# Nanobody variants against a Pseudomonadota integrase

Target, integrase from Pseudomonadota: MNIEILLKRSVPGAKKTVEDHIARGQRIAEAIQKNFNISEPWQWQAKHLRWMLQGWANKFSLATQKDYWRTARVLASALDHWPDWEPYLRGQWSPHGVGGRPAKLARGRTDKSKD

Starting nanobody, numbered sequentially: QVQLVESGGGLVQAGGSLRLSCAASESLSSMKNMGWFRQAPGPEREFVATILLRSGSTYYRNSVKGRFTISRDNAKNTVYLQMNNMKPEDTAVYYCAALARPEGDSVDSADYWGQGTQVTVSS

Backbone model:
Amino acid sequence: MNIEILLKRSVPGAKKTVEDHIARGQRIAEAIQKNFNISEPWQWQAKHLRWMLQGWANKFSLATQKDYWRTARVLASALDHWPDWEPYLRGQWSPHGVGGRPAKLARGRTDKSKD
Amino acid sequence: QVQLVESGGGLVQAGGSLRLSCAASESLSSMKNMGWFRQAPGPEREFVATILLRSGSTYYRNSVKGRFTISRDNAKNTVYLQMNNMKPEDTAVYYCAALARPEGDSVDSADYWGQGTQVTVSS
Repeated sequence: MNIEILLKRSVPGAKKTVEDHIARGQRIAEAIQKNFNISEPWQWQAKHLRWMLQGWANKFSLATQKDYWRTARVLASALDHWPDWEPYLRGQWSPHGVGGRPAKLARGRTDKSKD
Repeated sequence: QVQLVESGGGLVQAGGSLRLSCAASESLSSMKNMGWFRQAPGPEREFVATILLRSGSTYYRNSVKGRFTISRDNAKNTVYLQMNNMKPEDTAVYYCAALARPEGDSVDSADYWGQGTQVTVSS
């Protein structure tokens, strides 16, 4: 599955914005292929996009990391993953993203409270 | 564990048609996506088609677009690949693959693969 095919059908917005997502999405796909040997985006899991944001993209400025997070959202949405993956993809690059909300996921369903 | 069983492979003349079936051992609602890959002698396994089971969106390898159609039957827990106007280069073992929805609080999905079905297109 080609990144351009995936995003052209799924991403609303101005033509330049869509092309920027395609370019970043192609770089993401290349990075994931190199590190995990996964060639198709439909085979991705949340951990691959988390690795991209936390590891591979960490070398860029925060502004660029936010751009890659936006592209990760678009990719995951196009693949029907976004609601499941969004909590795992939070970080300094996401909206409200400074660790101000991480406790919500850490305390939620995993708290168990001996029920 | 999800089991995937392919059927419908065989020998077909160039220009002919075949329909592959992939029966899943669980409801298709437990999957995020299902699709088809193929492997000819020597080369790597290559993507053919996928369907995203929530949205119904379909995606195809460029070389099969317009000739192949992926579809599903939720009542039978089955995904199909209708292959029309077949060419000798479509000769391969065709594998069904699925990515399951995560269980519990996990974000990770298991992937499952079928055993494969041989498709041979003669000139």

All structures and binding effects here are model predictions, which experiments might not bear out.

## Val52, Ala99 and Ser102

The first variant puts valine in place of the nanobody's Leu52, alanine in place of Leu99 and serine in place of Pro102. Leu52, in CDR2, rests on target Leu79 and Asp80, while the two CDR3 residues only graze the target. Predicted affinity decreases, and the starting design remains the parent. No reliable binding arrangement emerges, but lost nonpolar surface may contribute.

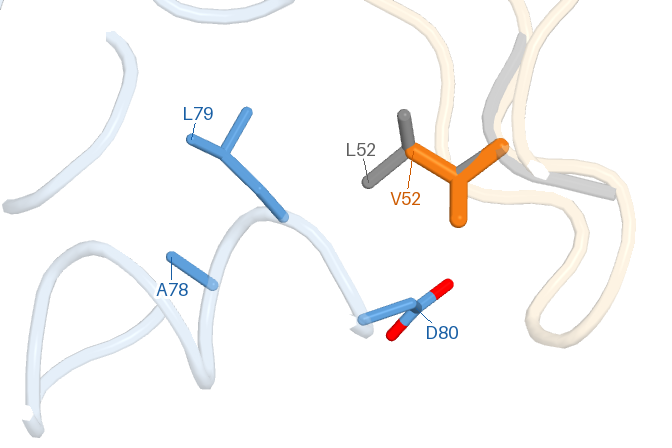
Nanobody valine (orange, new) in place of Leu52 (gray, old), on the parent's pose near target Leu79 and Asp80 (blue). These views use one predicted model apiece and draw its polar contacts as dashes; the description keeps to bonds found in a majority of the models.

## Leu111

Leucine goes in place of CDR3 Asp111, which has no stable target contact. The predicted effect is negative, and the parent stays. The variant's placement is uncertain, and contacts do not explain the loss.

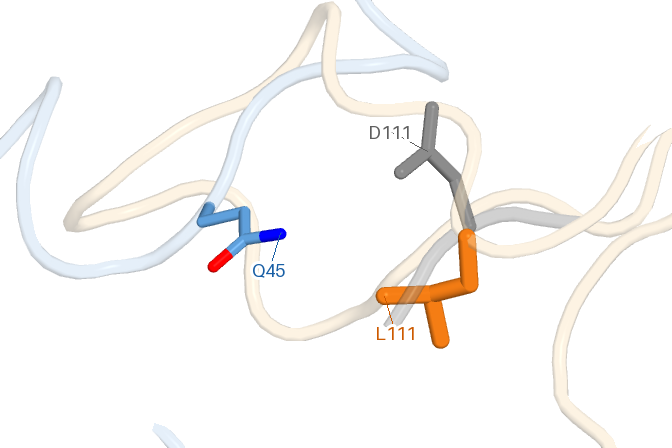
Leucine in place of Asp111, on the parent's pose near target Gln45.

## Phe97

This variant has phenylalanine in place of CDR3 Ala97, which just brushes target Trp42. Predicted affinity increases sharply, making it the new parent. The ring lies against target Gln43 and probably fills space that alanine leaves open. Some contacts disappear, including the hydrogen bond from nanobody Lys32 to target His81.

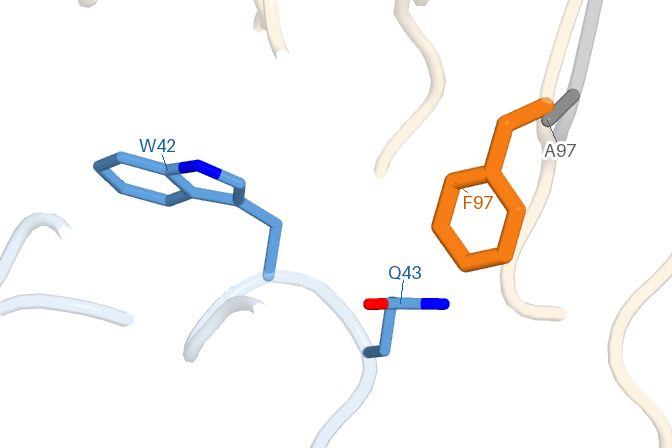
Phenylalanine in place of Ala97, beside target Trp42 and Gln43.

## Asn55, Pro99 and Glu108

Asparagine goes in place of Ser55, proline in place of Leu99 and glutamate in place of Asp108. Ser55 hydrogen-bonds to target Asp80, Leu99 touches target Gln45, and Asp108 bonds to the backbone of target Ala46 and Lys47. The set is predicted to diminish binding greatly and is dropped. No dependable complex forms in the model. Altered hydrogen-bond geometry or proline's backbone constraint could be responsible.

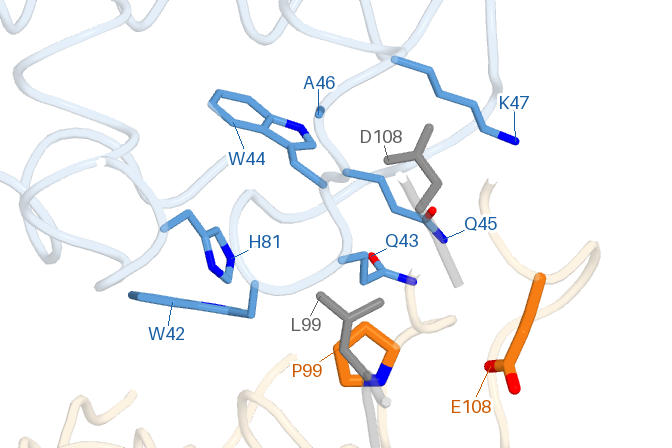
Glutamate in place of Asp108 and proline in place of Leu99, on the parent's pose near target Gln45, Ala46 and Lys47.

## Ala97 and Ala99

Alanine goes in place of both Phe97 and Leu99, which meet target Gln43 and Gln45, respectively. Predicted affinity decreases steeply, so the parent is kept. The binding mode is unresolved, though two methyl groups presumably cover too little of this surface.

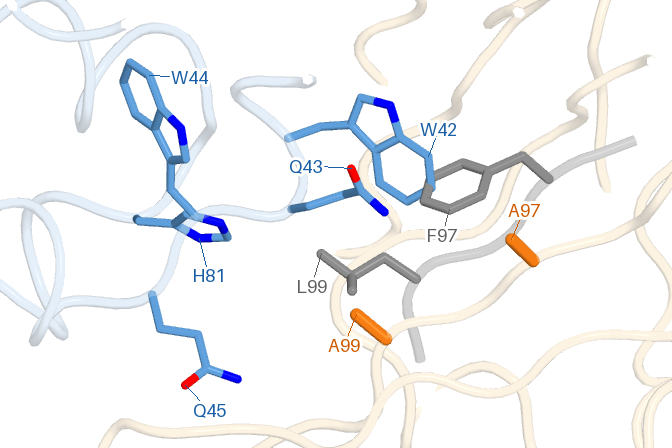
Alanine in place of Phe97 and Leu99, near target Gln43 and Gln45.

## Phe99 and Ile107

This variant carries phenylalanine in place of Leu99, next to target Gln45, and isoleucine in place of CDR3 Val107, which sits on target Ala46 and Tyr88. The predicted effect is negative, and neither is retained. Both keep their partners, and Phe99 also reaches target His81. However, nanobody Asn33 loses its bond to the target's Trp42 backbone and Phe97 leaves Gln43, suggesting that added bulk displaces neighbors.

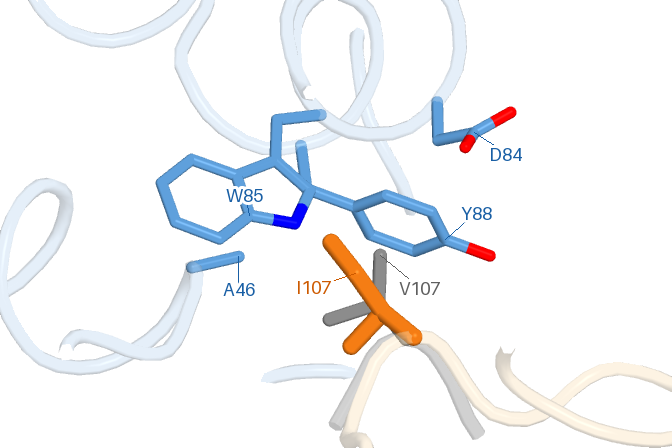
Isoleucine in place of Val107, near target Ala46 and Tyr88.

## Asn54

Asparagine is tested in place of CDR2 Arg54, which forms a salt bridge with target Asp84 and a hydrogen bond to the target's Asp80 backbone. This mutation is predicted to diminish binding substantially and is discarded. The variant cannot be placed with confidence. A short, neutral side chain probably lacks the reach and charge that suit this acidic patch.

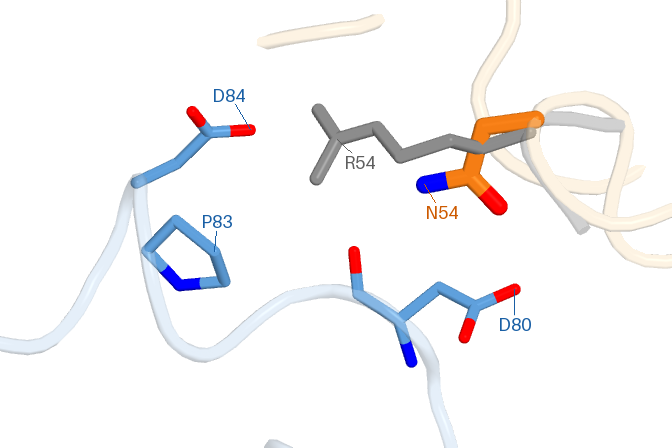
Asparagine in place of Arg54, on the parent's pose near target Asp80 and Asp84.

## Ser97, Tyr99 and Thr109

Serine goes in place of Phe97, tyrosine in place of Leu99 and threonine in place of Ser109. Phe97 touches target Gln43, while Leu99 and the Ser109 backbone engage target Gln45. The predicted effect is strongly negative, leaving the parent unchanged. The structure is too uncertain to assign a cause, although losing the ring at 97 is one candidate.

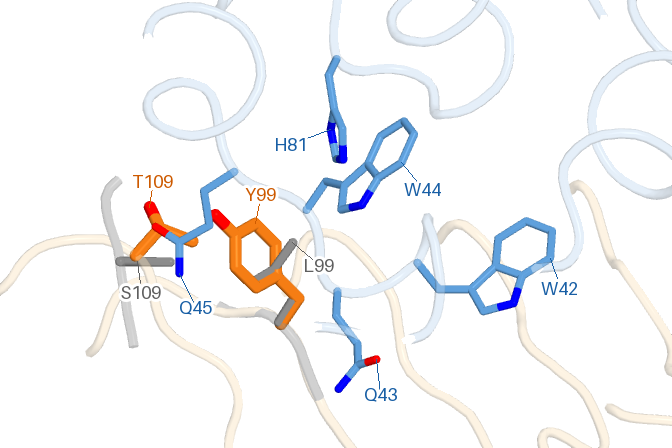
Tyrosine in place of Leu99 and threonine in place of Ser109, on the parent's pose near target Gln45.

## Ser50

The next variant has serine in place of CDR2 Thr50, which lies against target Trp42. Predicted affinity decreases markedly, and threonine stays. No trustworthy pose results. Since only a methyl group is removed, that group probably supports the fit against the indole ring.

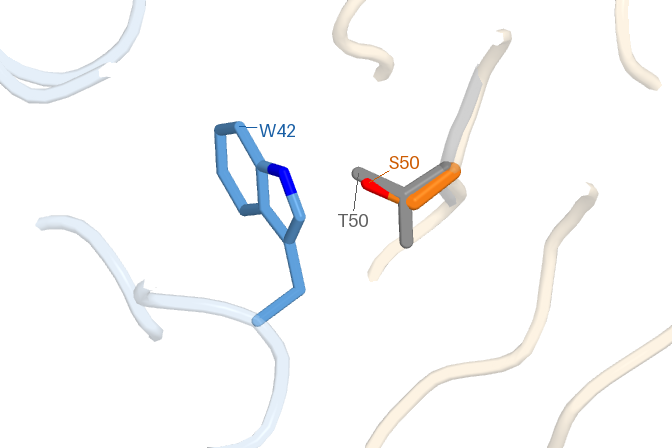
Serine in place of Thr50, on the parent's pose beside target Trp42.

## Trp33, His97 and Leu110

Tryptophan goes in place of CDR1 Asn33, histidine in place of Phe97 and leucine in place of Ala110. Asn33 bonds to the target's Trp42 backbone, Phe97 meets target Gln43, and Ala110 has no regular partner. The combination is predicted to diminish binding and is set aside. Trp33 presses on target Trp42 and Leu110 reaches target Gly108, but His97 makes no lasting contact. These and other gains apparently fail to offset lost hydrogen bonds and packing.

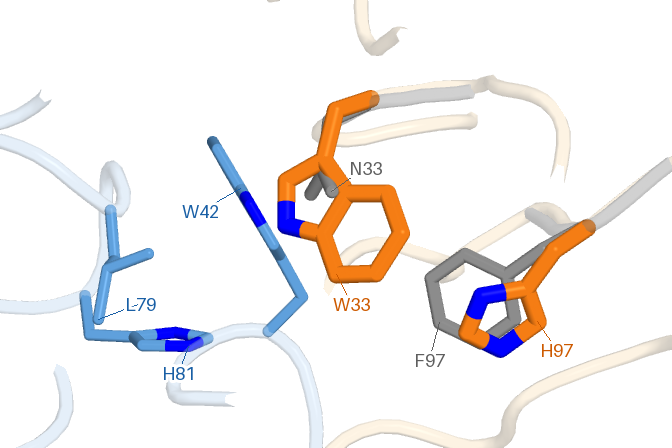
Tryptophan in place of Asn33 and histidine in place of Phe97 near target Trp42, with the parent laid onto the new pose.

## Ile52 and Pro110

This variant puts isoleucine in place of Leu52, which touches target Leu79 and Asp80, and proline in place of the unengaged Ala110. Predicted affinity increases, and both pass into the new parent. Ile52 stays on Leu79, while Pro110 has no steady partner. Nanobody Lys32 regains its bond to target His81, although Ser55 and Thr58 lose hydrogen bonds. A better nonpolar fit or a stiffer CDR3 could explain the gain.

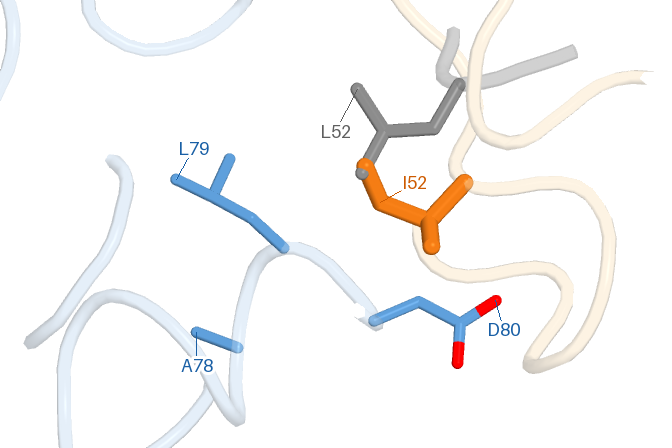
Isoleucine in place of Leu52, near target Leu79 and Asp80.

## Gln59, Val99 and Thr106

Glutamine goes in place of CDR2 Tyr59, valine in place of Leu99 and threonine in place of Ser106. Tyr59 covers target Ile5, Leu6 and Trp42 and bonds to target Ser10, while the other two make little or no contact. The predicted effect is heavily negative, so the parent stands. No clear arrangement is found, but polar glutamine is plausibly a poor cover for this hydrophobic patch.

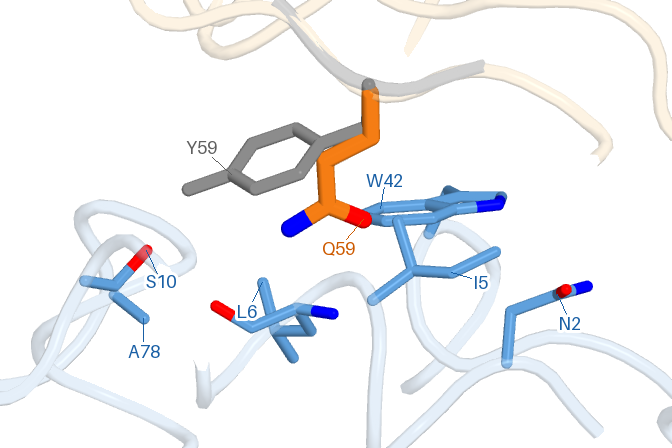
Glutamine in place of Tyr59, on the parent's pose near target Ile5, Leu6 and Trp42.

## Phe59, Ala97 and Leu111

Phenylalanine goes in place of Tyr59, alanine in place of Phe97 and leucine in place of Asp111. Tyr59 has the contacts just described, Phe97 touches target Trp42 and Gln43, and Asp111 is unengaged. Together these are predicted to boost binding, and all are carried forward. The pose shifts: Phe59 covers target Met1, Ile5 and Leu6, while Ala97 and Leu111 both meet Trp42. Leucine at 111 was unfavorable alone, so its value seems to depend on context, perhaps on this new pose.

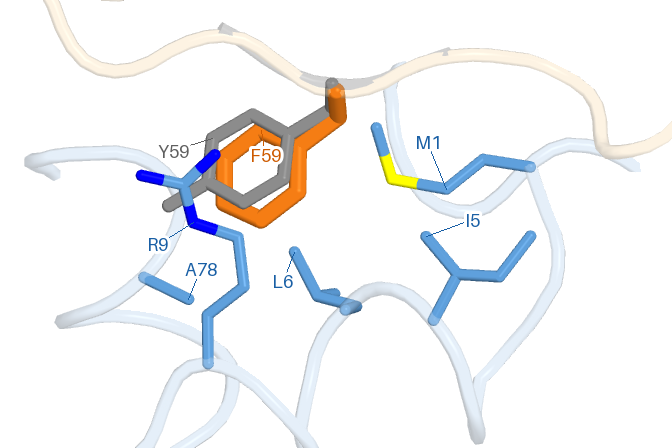
Phenylalanine in place of Tyr59 near target Met1, Ile5 and Leu6, with the parent laid onto the new pose.

## Arg32, Thr106 and Ile107

This variant has arginine in place of CDR1 Lys32, threonine in place of the unengaged Ser106 and isoleucine in place of Val107. Lys32 bonds to target Asp80, His81 and Asp84. Val107 rests on target Ala46 and Tyr88, with a backbone bond to target Trp85. Predicted affinity decreases considerably, and the parent is retained. The hydrogen bonds to His81 and Trp85 vanish, as does the salt bridge from nanobody Arg101 to Asp80. The larger side chains may disturb a close fit.

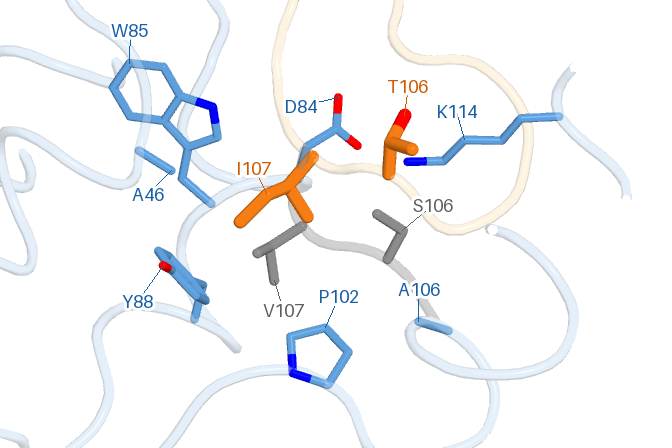
Isoleucine in place of Val107 and threonine in place of Ser106, near target Ala46, Trp85 and Tyr88.

## Ala99 and Phe105

Alanine goes in place of Leu99, now against target Trp42, and phenylalanine in place of CDR3 Asp105, which lacks a stable partner. The pair is predicted to diminish binding severely and is not kept. The nanobody docks differently, with Phe105 on Trp42 and Ala99 disengaged. The new aromatic contact apparently cannot make up for the parent's arrangement.

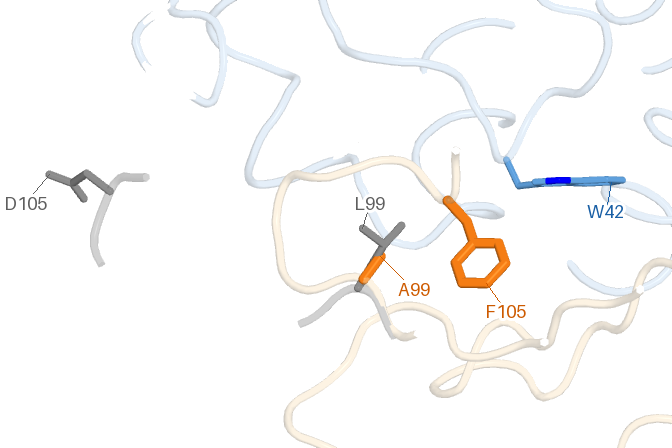
Phenylalanine in place of Asp105 and alanine in place of Leu99 near target Trp42, with the parent laid onto the new pose.

## His54, Leu97 and Pro99

Histidine goes in place of Arg54, leucine in place of Ala97 and proline in place of Leu99. Arg54 touches target Asp80, and the other two touch target Trp42. The predicted effect is strongly negative, so the parent remains. The pose changes, leaving His54 without a partner and Leu97 on target Asn58. Weakening both the acidic and tryptophan contacts may let the nanobody move.

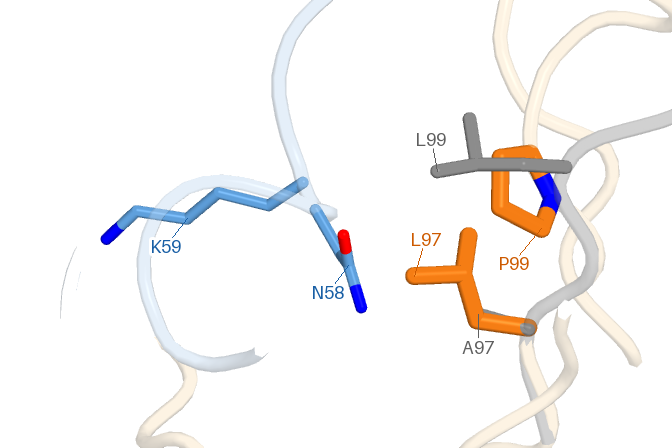
Proline in place of Leu99 and leucine in place of Ala97 near target Asn58, with the parent laid onto the new pose.

## Met99, Tyr106 and Gln112

This variant puts methionine in place of Leu99, tyrosine in place of Ser106 and glutamine in place of Tyr112. Only Leu99 has a steady contact, with target Trp42. Predicted affinity decreases, and the mutations are dropped. Met99 lies on target Gln43, and the other two add little contact. Nanobody Asn33 and Thr50 lose hydrogen bonds to target Leu79 and Trp42, which may outweigh new packing elsewhere.

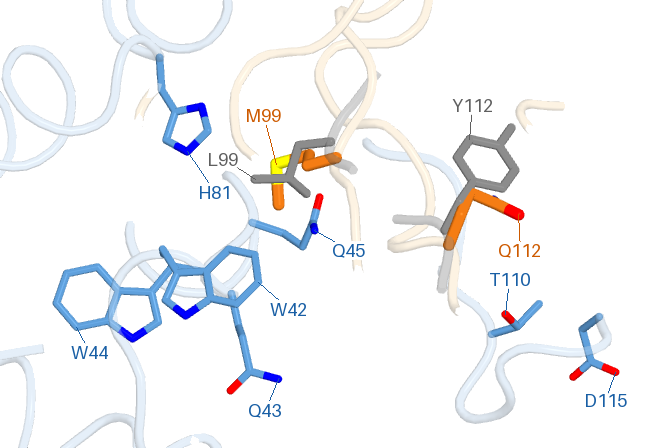
Methionine in place of Leu99 and glutamine in place of Tyr112, near target Trp42 and Gln43.

## The resulting design

The best design carries Ile52, Phe59, Pro110 and Leu111, with the original Ala97 restored. Its predicted affinity is far above that of the start, and its interface is modelled with confidence.

Final nanobody: QVQLVESGGGLVQAGGSLRLSCAASESLSSMKNMGWFRQAPGPEREFVATIILRSGSTFYRNSVKGRFTISRDNAKNTVYLQMNNMKPEDTAVYYCAALARPEGDSVDSPLYWGQGTQVTVSS

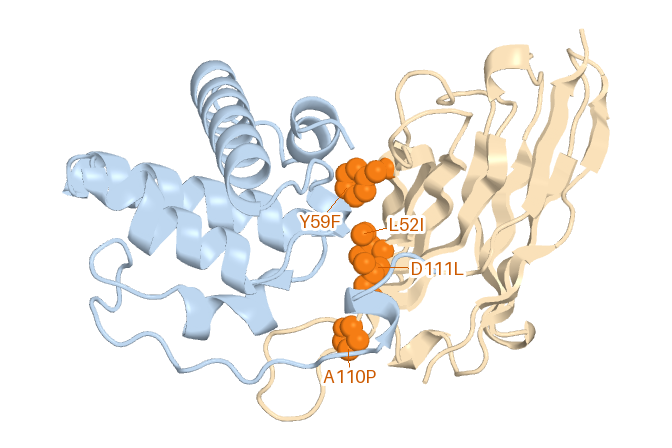
The final complex, with the target pale blue, the nanobody pale orange and changed side chains as orange spheres.

## What the target wants

The predictions favor enclosing target Trp42 with nanobody Asn33, Phe37, Thr50, Ala97, Leu99 and Leu111. Nonpolar side chains suit the other patches: Phe59 on target Met1, Ile5 and Leu6, Ile52 on target Leu79, and Val107 on target Ala46 and Tyr88. The acidic surface at target Asp80 and Asp84 favors positive residues, here nanobody Lys32, Arg54 and Arg101.

The clearest mutations to avoid are serine at 50 and asparagine at 54, each costly alone. Every variant that replaces Leu99 or Val107 also has lower predicted affinity, though always alongside other mutations. Size at 97 appears to depend on its surroundings: the predictions favor phenylalanine in the starting design, but accommodate alanine alongside Phe59 and Leu111.